# Designing a minibinder for an arrestin domain-containing protein

The target is arrestin domain-containing protein 3-like isoform X1 from Kryptolebias marmoratus.

Target sequence: MFKKTINNFNIHFDAVNERSTFSSGDVIRGQVSFDLTKETEISSVMMRLRGGASVHWSSSAWKMYRNHYSAEEDYFDHKSALIHEGPGEGKGKLPAGRHVYPFTWLLPRGDFPSSFRGPHGHISYTLTVAIRRPWRLSKDFVTELNFVNHGNVDQPELWRLRSRAPTADACAACGAPRVPSQ

Starting binder: DVREDLKILYDNLTDLKSLMQSGGADKEEIQDLADEIYDDIEDLMKKNKDNPAVVARLRKLMAELMKIRSQ

Structure prediction before any mutation:
């Protein structure tokens, strides 16, 4: 039996509402926890909060040929370190056992649409924790947040992206947004 | 990105082979490296489940790891 070094990873959110939803401007509080089976060198533990939309369309331009259109829009992409290499050479070893890191995060303010998944697109908000060790693959843990825009329960952002989709005579490069870094 | 991940995995597997061939290496160090390689292969298989070529490469590396561990 092979032993995993990082076990029982968990992201706990404090004081969520009964529906476990989040909204623009909320303060997210909680903690990240995991167990180490042995003393382990950890170079960083990073959190990344992303919100965005993606659409994918296909339409017939010719009898034997379909055009494909996709577009993405990033609402926000924020990173924060729970542990990072600091002035003291940063590469401390963490002992075996349970490690707990509290966090507090102000969700960006803005008119961001509610989470949504449909056949031609989605609106998603994710929190990713990346645990990095020297000379090893990063261990990434992704949690999807259920985001709600109380003023807009319809999904107009997908309709906006969909309405900008090129027709059979449109250039994909002309209508496709640049993918933002991070 | 997948290519970088595969390179790290291959380098670690090569290091494991070298430790095994030295004959005098610390058995706990050998076991720890083998366990890490196993965990990494499993993670990459999950991340790349929709890429048959990558999964096939990972299955070969897993078979090689299992052969080394049987020694």
């Amino acid at each position: 039996m092979f032993k995993k070094t990082i076990n029982n990873f968990n992201i706990h959110f404090d004081a969520v509402n009964e529906r476990s939803t989040f909204s623009s401007g909320d303060v997210i509080r909680g903690q990240v926890s995991f167990d180490l089976t042995k003393e382990t060198e950890i170079s960083s533990v990073m959190m990344r909060l992303r919100g965005g939309a993606s659409v994918h369309w296909s339409s017939s331009a010719w009898k034997m040929y379909r055009n494909h259109y996709s577009a993405e829009e990033d609402y926000f992409d924020h990173k924060s370190a729970l542990i990072h290499e600091g002035p003291g050479e940063g590469k401390g070893k963490l002992p075996a056992g349970r490690h707990v890191y509290p966090f507090t995060w102000l969700l960006p303010r803005g008119d961001f649409p509610s989470s949504f998944r449909g056949p031609h697109g989605h609106i998603s908000y994710t929190l990713t924790v990346a645990i990095r060790r020297p000379w090893r693959l990063s261990k990434d843990f992704v949690t999807e947040l259920n985001f709600v825009n109380h003023g807009n329960v319809d999904q107009p952002e997908l309709w906006r992206l969909r309405s900008r989709a090129p027709t059979a005579d449109a250039c994909a490069a002309c209508g496709a947004p640049r993918v933002p870094s991070q | 990105d997948v290519r970088e991940d595969l390179k790290i995995l291959y380098d670690n597997l090569t290091d494991l082979k070298s430790l095994m061939q030295s004959g005098g290496a610390d058995k706990e160090e050998i076991q720890d490296l083998a366990d890490e390689i196993y965990d990494d292969i499993e993670d990459l298989m999950k991340k790349n489940k929709d890429n048959p070529a990558v999964v096939a490469r990972l299955r070969k590396l897993m078979a090689e790891l299992m052969k080394i561990r049987s020694q």

Nothing here is measured experimentally; all structures and binding effects are computational predictions.

## Step 1

Problem: Is the predicted effect of replacing the binder's aspartate 43 with glutamate positive, negative, or null?

Solution: Null. Both acids form a salt bridge with target Lys139, so the extra length seems to add little. The starting design remains the parent, the best design so far.

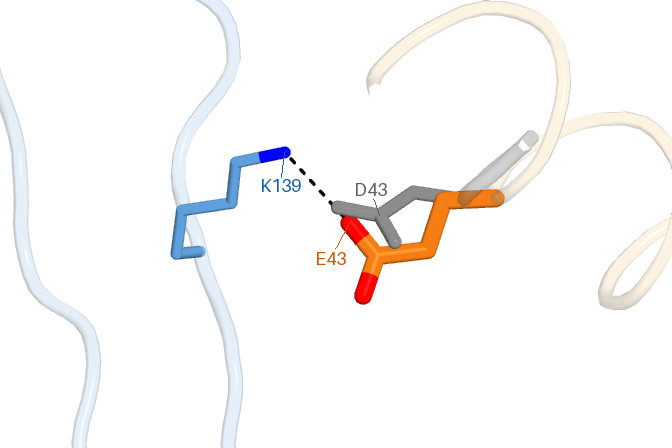
Aspartate 43 to glutamate beside target Lys139, with the old side chain gray, the new one orange and target residues blue. The close-ups each come from a single predicted structure, whose polar contacts are dashed; the discussion ignores those that don't recur across predictions.

## Step 2

Problem: Is the binder's aspartate 43 to serine variant worth pursuing?

Solution: Not for binding; predicted affinity is about unchanged, and the parent stays. Serine makes no steady target contact, suggesting that the bridge to target Lys139 is dispensable here.

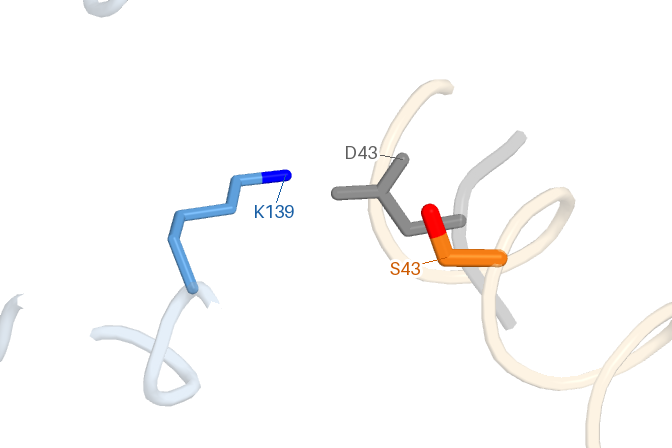
Aspartate 43 to serine beside target Lys139.

## Step 3

Problem: True or false? The binder's aspartate 39 to methionine variant and the parent are predicted to bind about equally.

Solution: True, so the parent stays. Methionine gives up the bridge to target Lys139, keeps touching Lys4 and reaches Phe2, while binder Met66 and Arg69 leave Phe2. The gains and losses may cancel.

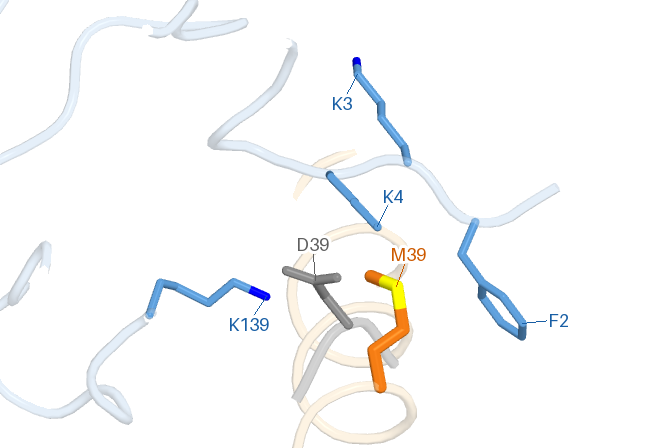
Aspartate 39 to methionine with target Phe2, Lys4 and Lys139.

## Step 4

Problem: Is predicted binding enhanced by changing the binder's glutamate 36 to lysine and leucine 44 to isoleucine?

Solution: No, greatly diminished, and the pair is dropped. In the parent, Glu36 bridges to target Lys38 and Arg133, and Leu44 rests against target Leu137. The variant cannot be placed reliably. Lysine may be repelled by this positive patch, or isoleucine may fit poorly; the effects cannot be separated.

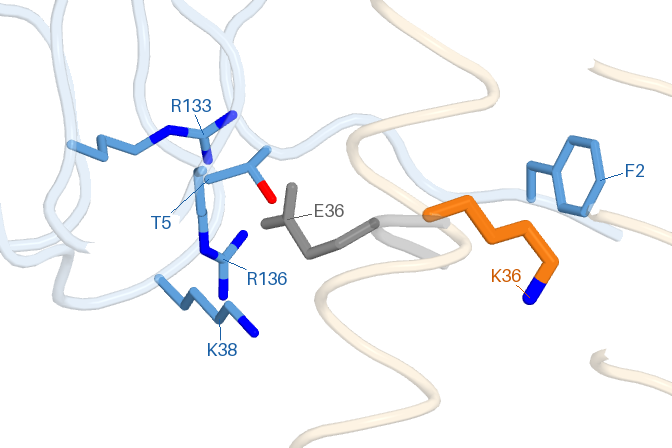
Glutamate 36 to lysine with target Lys38, Arg133 and Arg136.

## Step 5

Problem: Does changing the binder's aspartate 32 to tyrosine have a positive, negative, or null effect on predicted affinity?

Solution: Positive, and this becomes the parent. A salt bridge to target Lys38 gives way to packing against target Lys3, and binder Asn12 gains a hydrogen bond to target Arg136. An aromatic ring can cover a lysine's hydrocarbon stem, which may help.

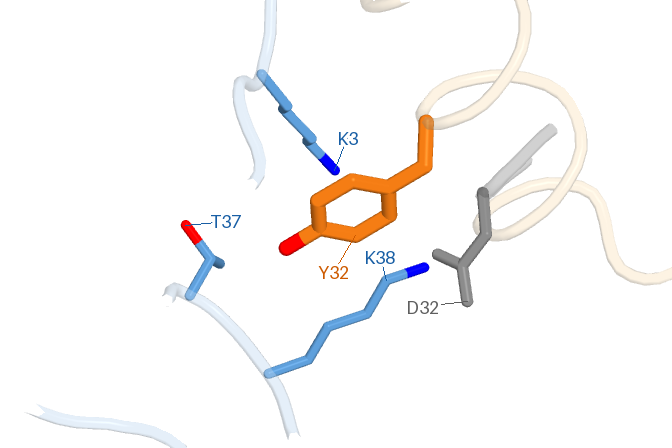
Aspartate 32 to tyrosine with target Lys3 and Lys38.

## Step 6

Problem: Is the binder's glutamate 28 to tryptophan variant worth pursuing?

Solution: No, it is predicted to bind far worse and is set aside. Glu28 only grazes target Lys3, yet with tryptophan the complex has no dependable arrangement. So faint a contact does not explain the loss.

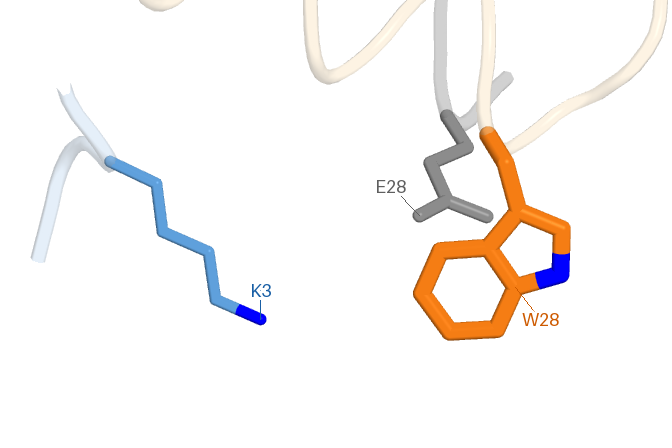
Glutamate 28 to tryptophan near target Lys3.

## Step 7

Problem: True or false? The binder's glutamate 36 to asparagine variant is expected to bind about as well as the parent.

Solution: False; it is predicted to bind better and becomes the parent. Glutamate's bridges to target Arg133 and Arg136 and hydrogen bonds to Thr5 disappear. Asn36 instead hydrogen-bonds to Arg136 through both side-chain and backbone contacts, and binder Asp39 gains a bridge to that arginine. A short, neutral amide may seat it better.

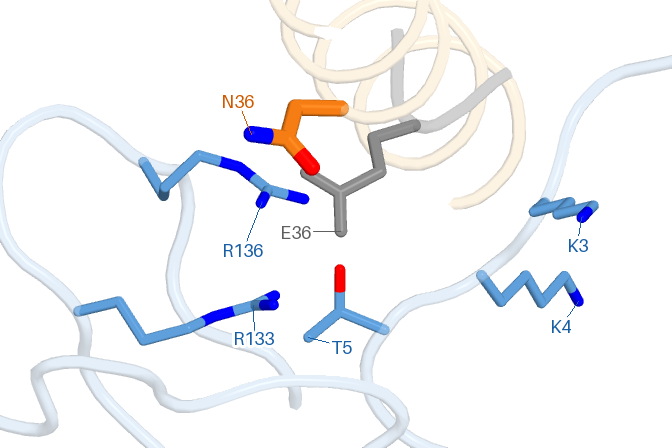
Glutamate 36 to asparagine with target Thr5, Arg133 and Arg136.

## Step 8

Problem: Does changing the binder's aspartate 5 to methionine enhance modelled binding?

Solution: No, it diminishes it sharply, so Asp5 stays. Aspartate lies against target Leu137, where a hydrophobic residue might seem welcome, but the variant finds no convincing binding position. Small size or negative charge may matter here.

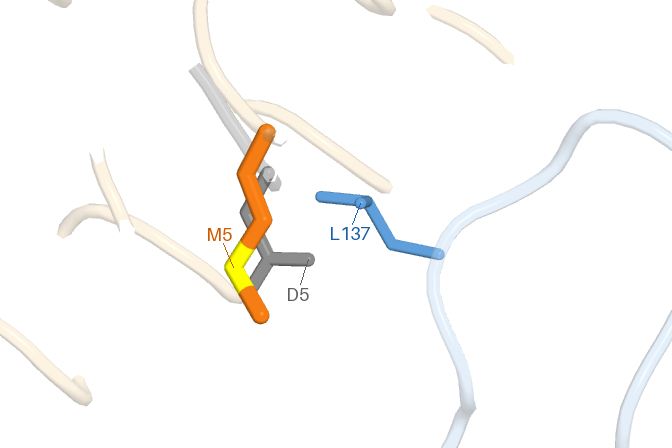
Aspartate 5 to methionine beside target Leu137.

## Step 9

Problem: Is the predicted effect of changing the binder's tyrosine 38 to histidine and aspartate 39 to glutamate positive, negative, or null?

Solution: Strongly negative, and the parent stays. His38 still touches target Phe2, while Glu39 loses target Lys139 and reaches Thr5. The binder shifts, its Asp35 leaving target Lys3 and its Asn36 losing a hydrogen bond to target Arg136. Either replacement could be responsible.

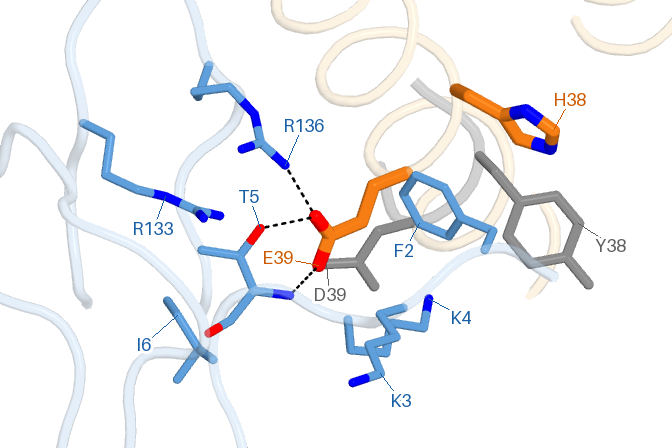
Tyrosine 38 to histidine and aspartate 39 to glutamate with target Phe2, Lys4, Thr5 and Arg136.

## Step 10

Problem: Is the binder's leucine 9 to isoleucine variant worth pursuing?

Solution: Yes, it is predicted to bind better and becomes the parent. Both isomers contact target Leu137, and binder Glu42 gains a bridge to target Lys4. The different branching may fit more snugly, though the contacts do not establish this.

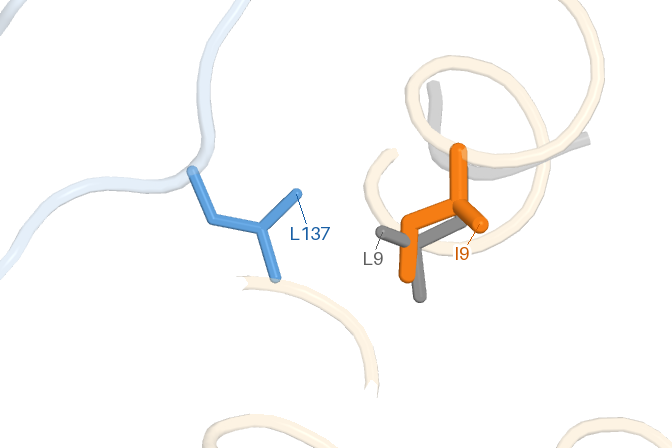
Leucine 9 to isoleucine beside target Leu137.

## Step 11

Problem: True or false? Changing the binder's arginine 69 to aspartate leaves predicted binding about equal to the parent's.

Solution: True, and Arg69 stays. Aspartate loses touch with target Met1 but still meets Phe2, so neither the Met1 contact nor the positive charge appears important.

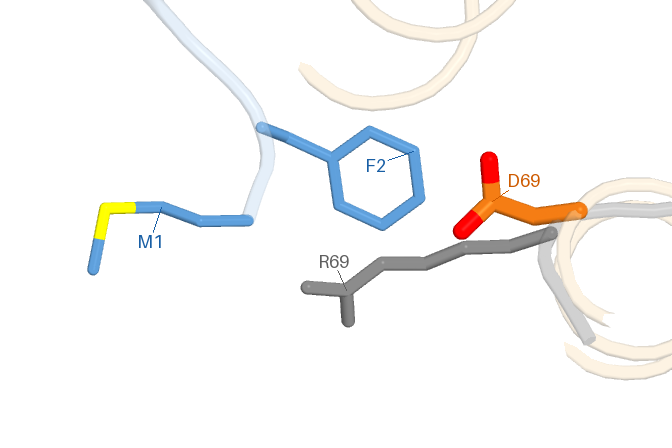
Arginine 69 to aspartate with target Met1 and Phe2.

## Step 12

Problem: Is predicted binding enhanced by changing the binder's aspartate 35 to glutamate?

Solution: No, diminished, so Asp35 stays. Glutamate keeps contact with target Phe2 but loses both the packing against Lys3 and the hydrogen bond to its backbone. With charge unchanged, the extra length probably misplaces the carboxylate.

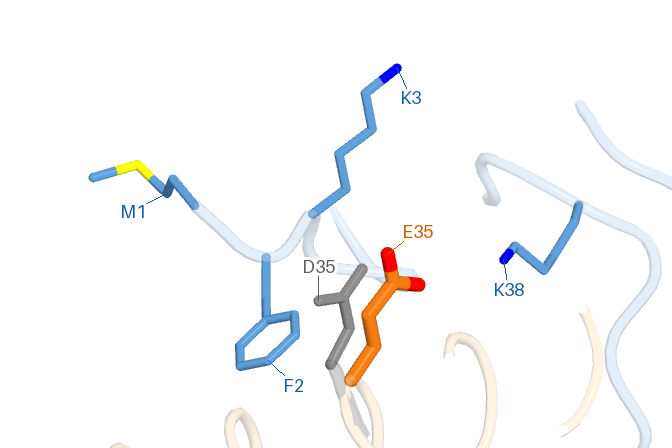
Aspartate 35 to glutamate with target Phe2 and Lys3.

## Step 13

Problem: Is the predicted effect of the binder's aspartate 39 to glutamate replacement alone positive, negative, or null?

Solution: Null, and the parent stays. Either acid touches target Lys4 and bridges to Arg136 and Lys139. This points to His38, alone or with Glu39, as the trouble in step 9, although the parent has since gained Ile9.

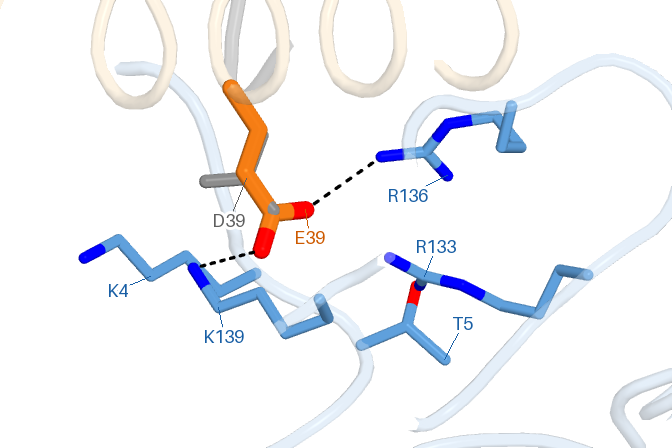
Aspartate 39 to glutamate with target Lys4, Arg136 and Lys139.

## Step 14

Problem: Is a binder with aspartate 15 to lysine and aspartate 43 to glutamate worth pursuing?

Solution: Yes, it is predicted to bind better and becomes the parent. Neither residue at position 15 contacts the target steadily. Glu43 keeps the bridge to target Lys139 and hydrogen-bonds to the backbone of Asp140, despite their like charges. Binder Lys47 now meets target Ser138 and Asp140. Glu43 alone made no difference on the starting design, so neither replacement can claim the credit.

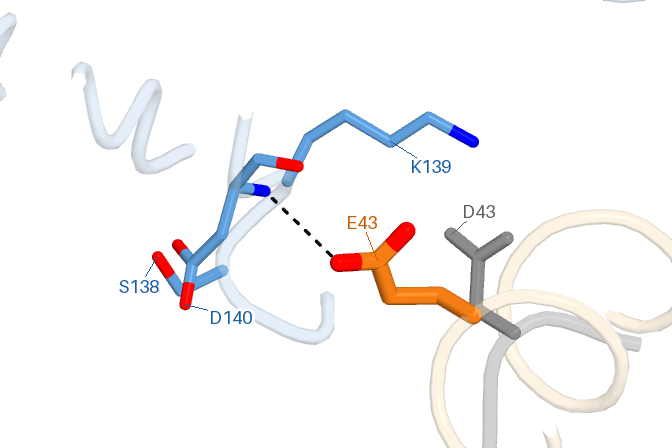
Aspartate 43 to glutamate with target Ser138, Lys139 and Asp140.

## Step 15

Problem: True or false? The binder's aspartate 5 to tyrosine variant and the parent are predicted to bind about equally.

Solution: False; its predicted binding is far worse, and it is dropped. Tyrosine still touches target Leu137, while binder Lys47 loses its packing against target Asp140. That hardly explains so large a fall, but, as with methionine, added bulk or lost charge may be the cause.

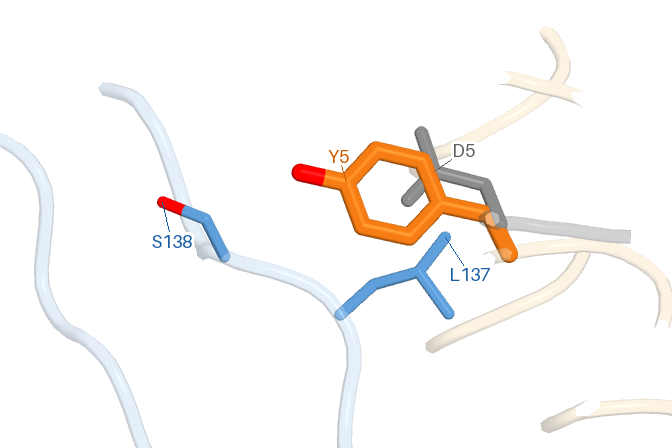
Aspartate 5 to tyrosine with target Leu137 and Ser138.

## What the target wants

The best design comes from step 14 and carries Ile9, Lys15, Tyr32, Asn36 and Glu43. It is predicted to bind far better than the start, with a confidently modelled interface.

Final binder: DVREDLKIIYDNLTKLKSLMQSGGADKEEIQYLADNIYDDIEELMKKNKDNPAVVARLRKLMAELMKIRSQ

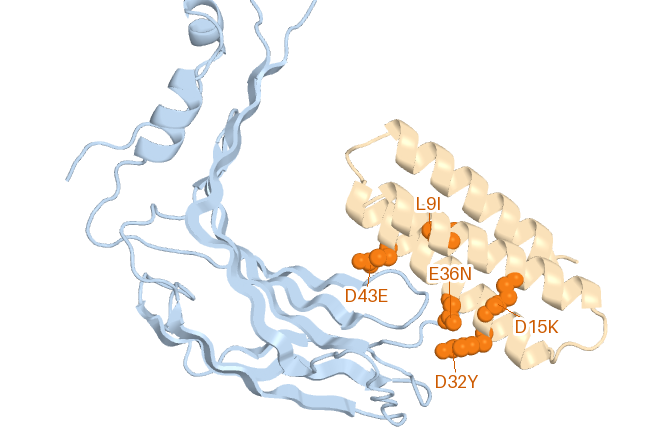
The final complex, with the target pale blue, the binder pale orange and side chains that differ from the start as orange spheres.

The predictions favor a binder that surrounds two hydrophobic loop residues. Target Leu137 is met by binder Ile8, Ile9 and Leu44, with Asp5 alongside. Target Phe2 is met by binder Tyr38, Leu65 and Met66.

The target's basic residues call for well-placed polar partners. Binder Asn36, Asp39 and Asp40 hold target Arg136, and binder Asp35 reaches the backbone of target Lys3. Binder Glu43 and Lys47 pair with target Lys139 and Asp140. Salt bridges are not always preferred: tyrosine at binder position 32, finally resting on target Lys38, and asparagine at 36 both outdo acids. Positions 39, 43 and 69 tolerate some variety.

The predictions argue against methionine or tyrosine at binder position 5, tryptophan at 28 and glutamate at 35. They also disfavor Lys36 with Ile44 and His38 with Glu39, judged as pairs.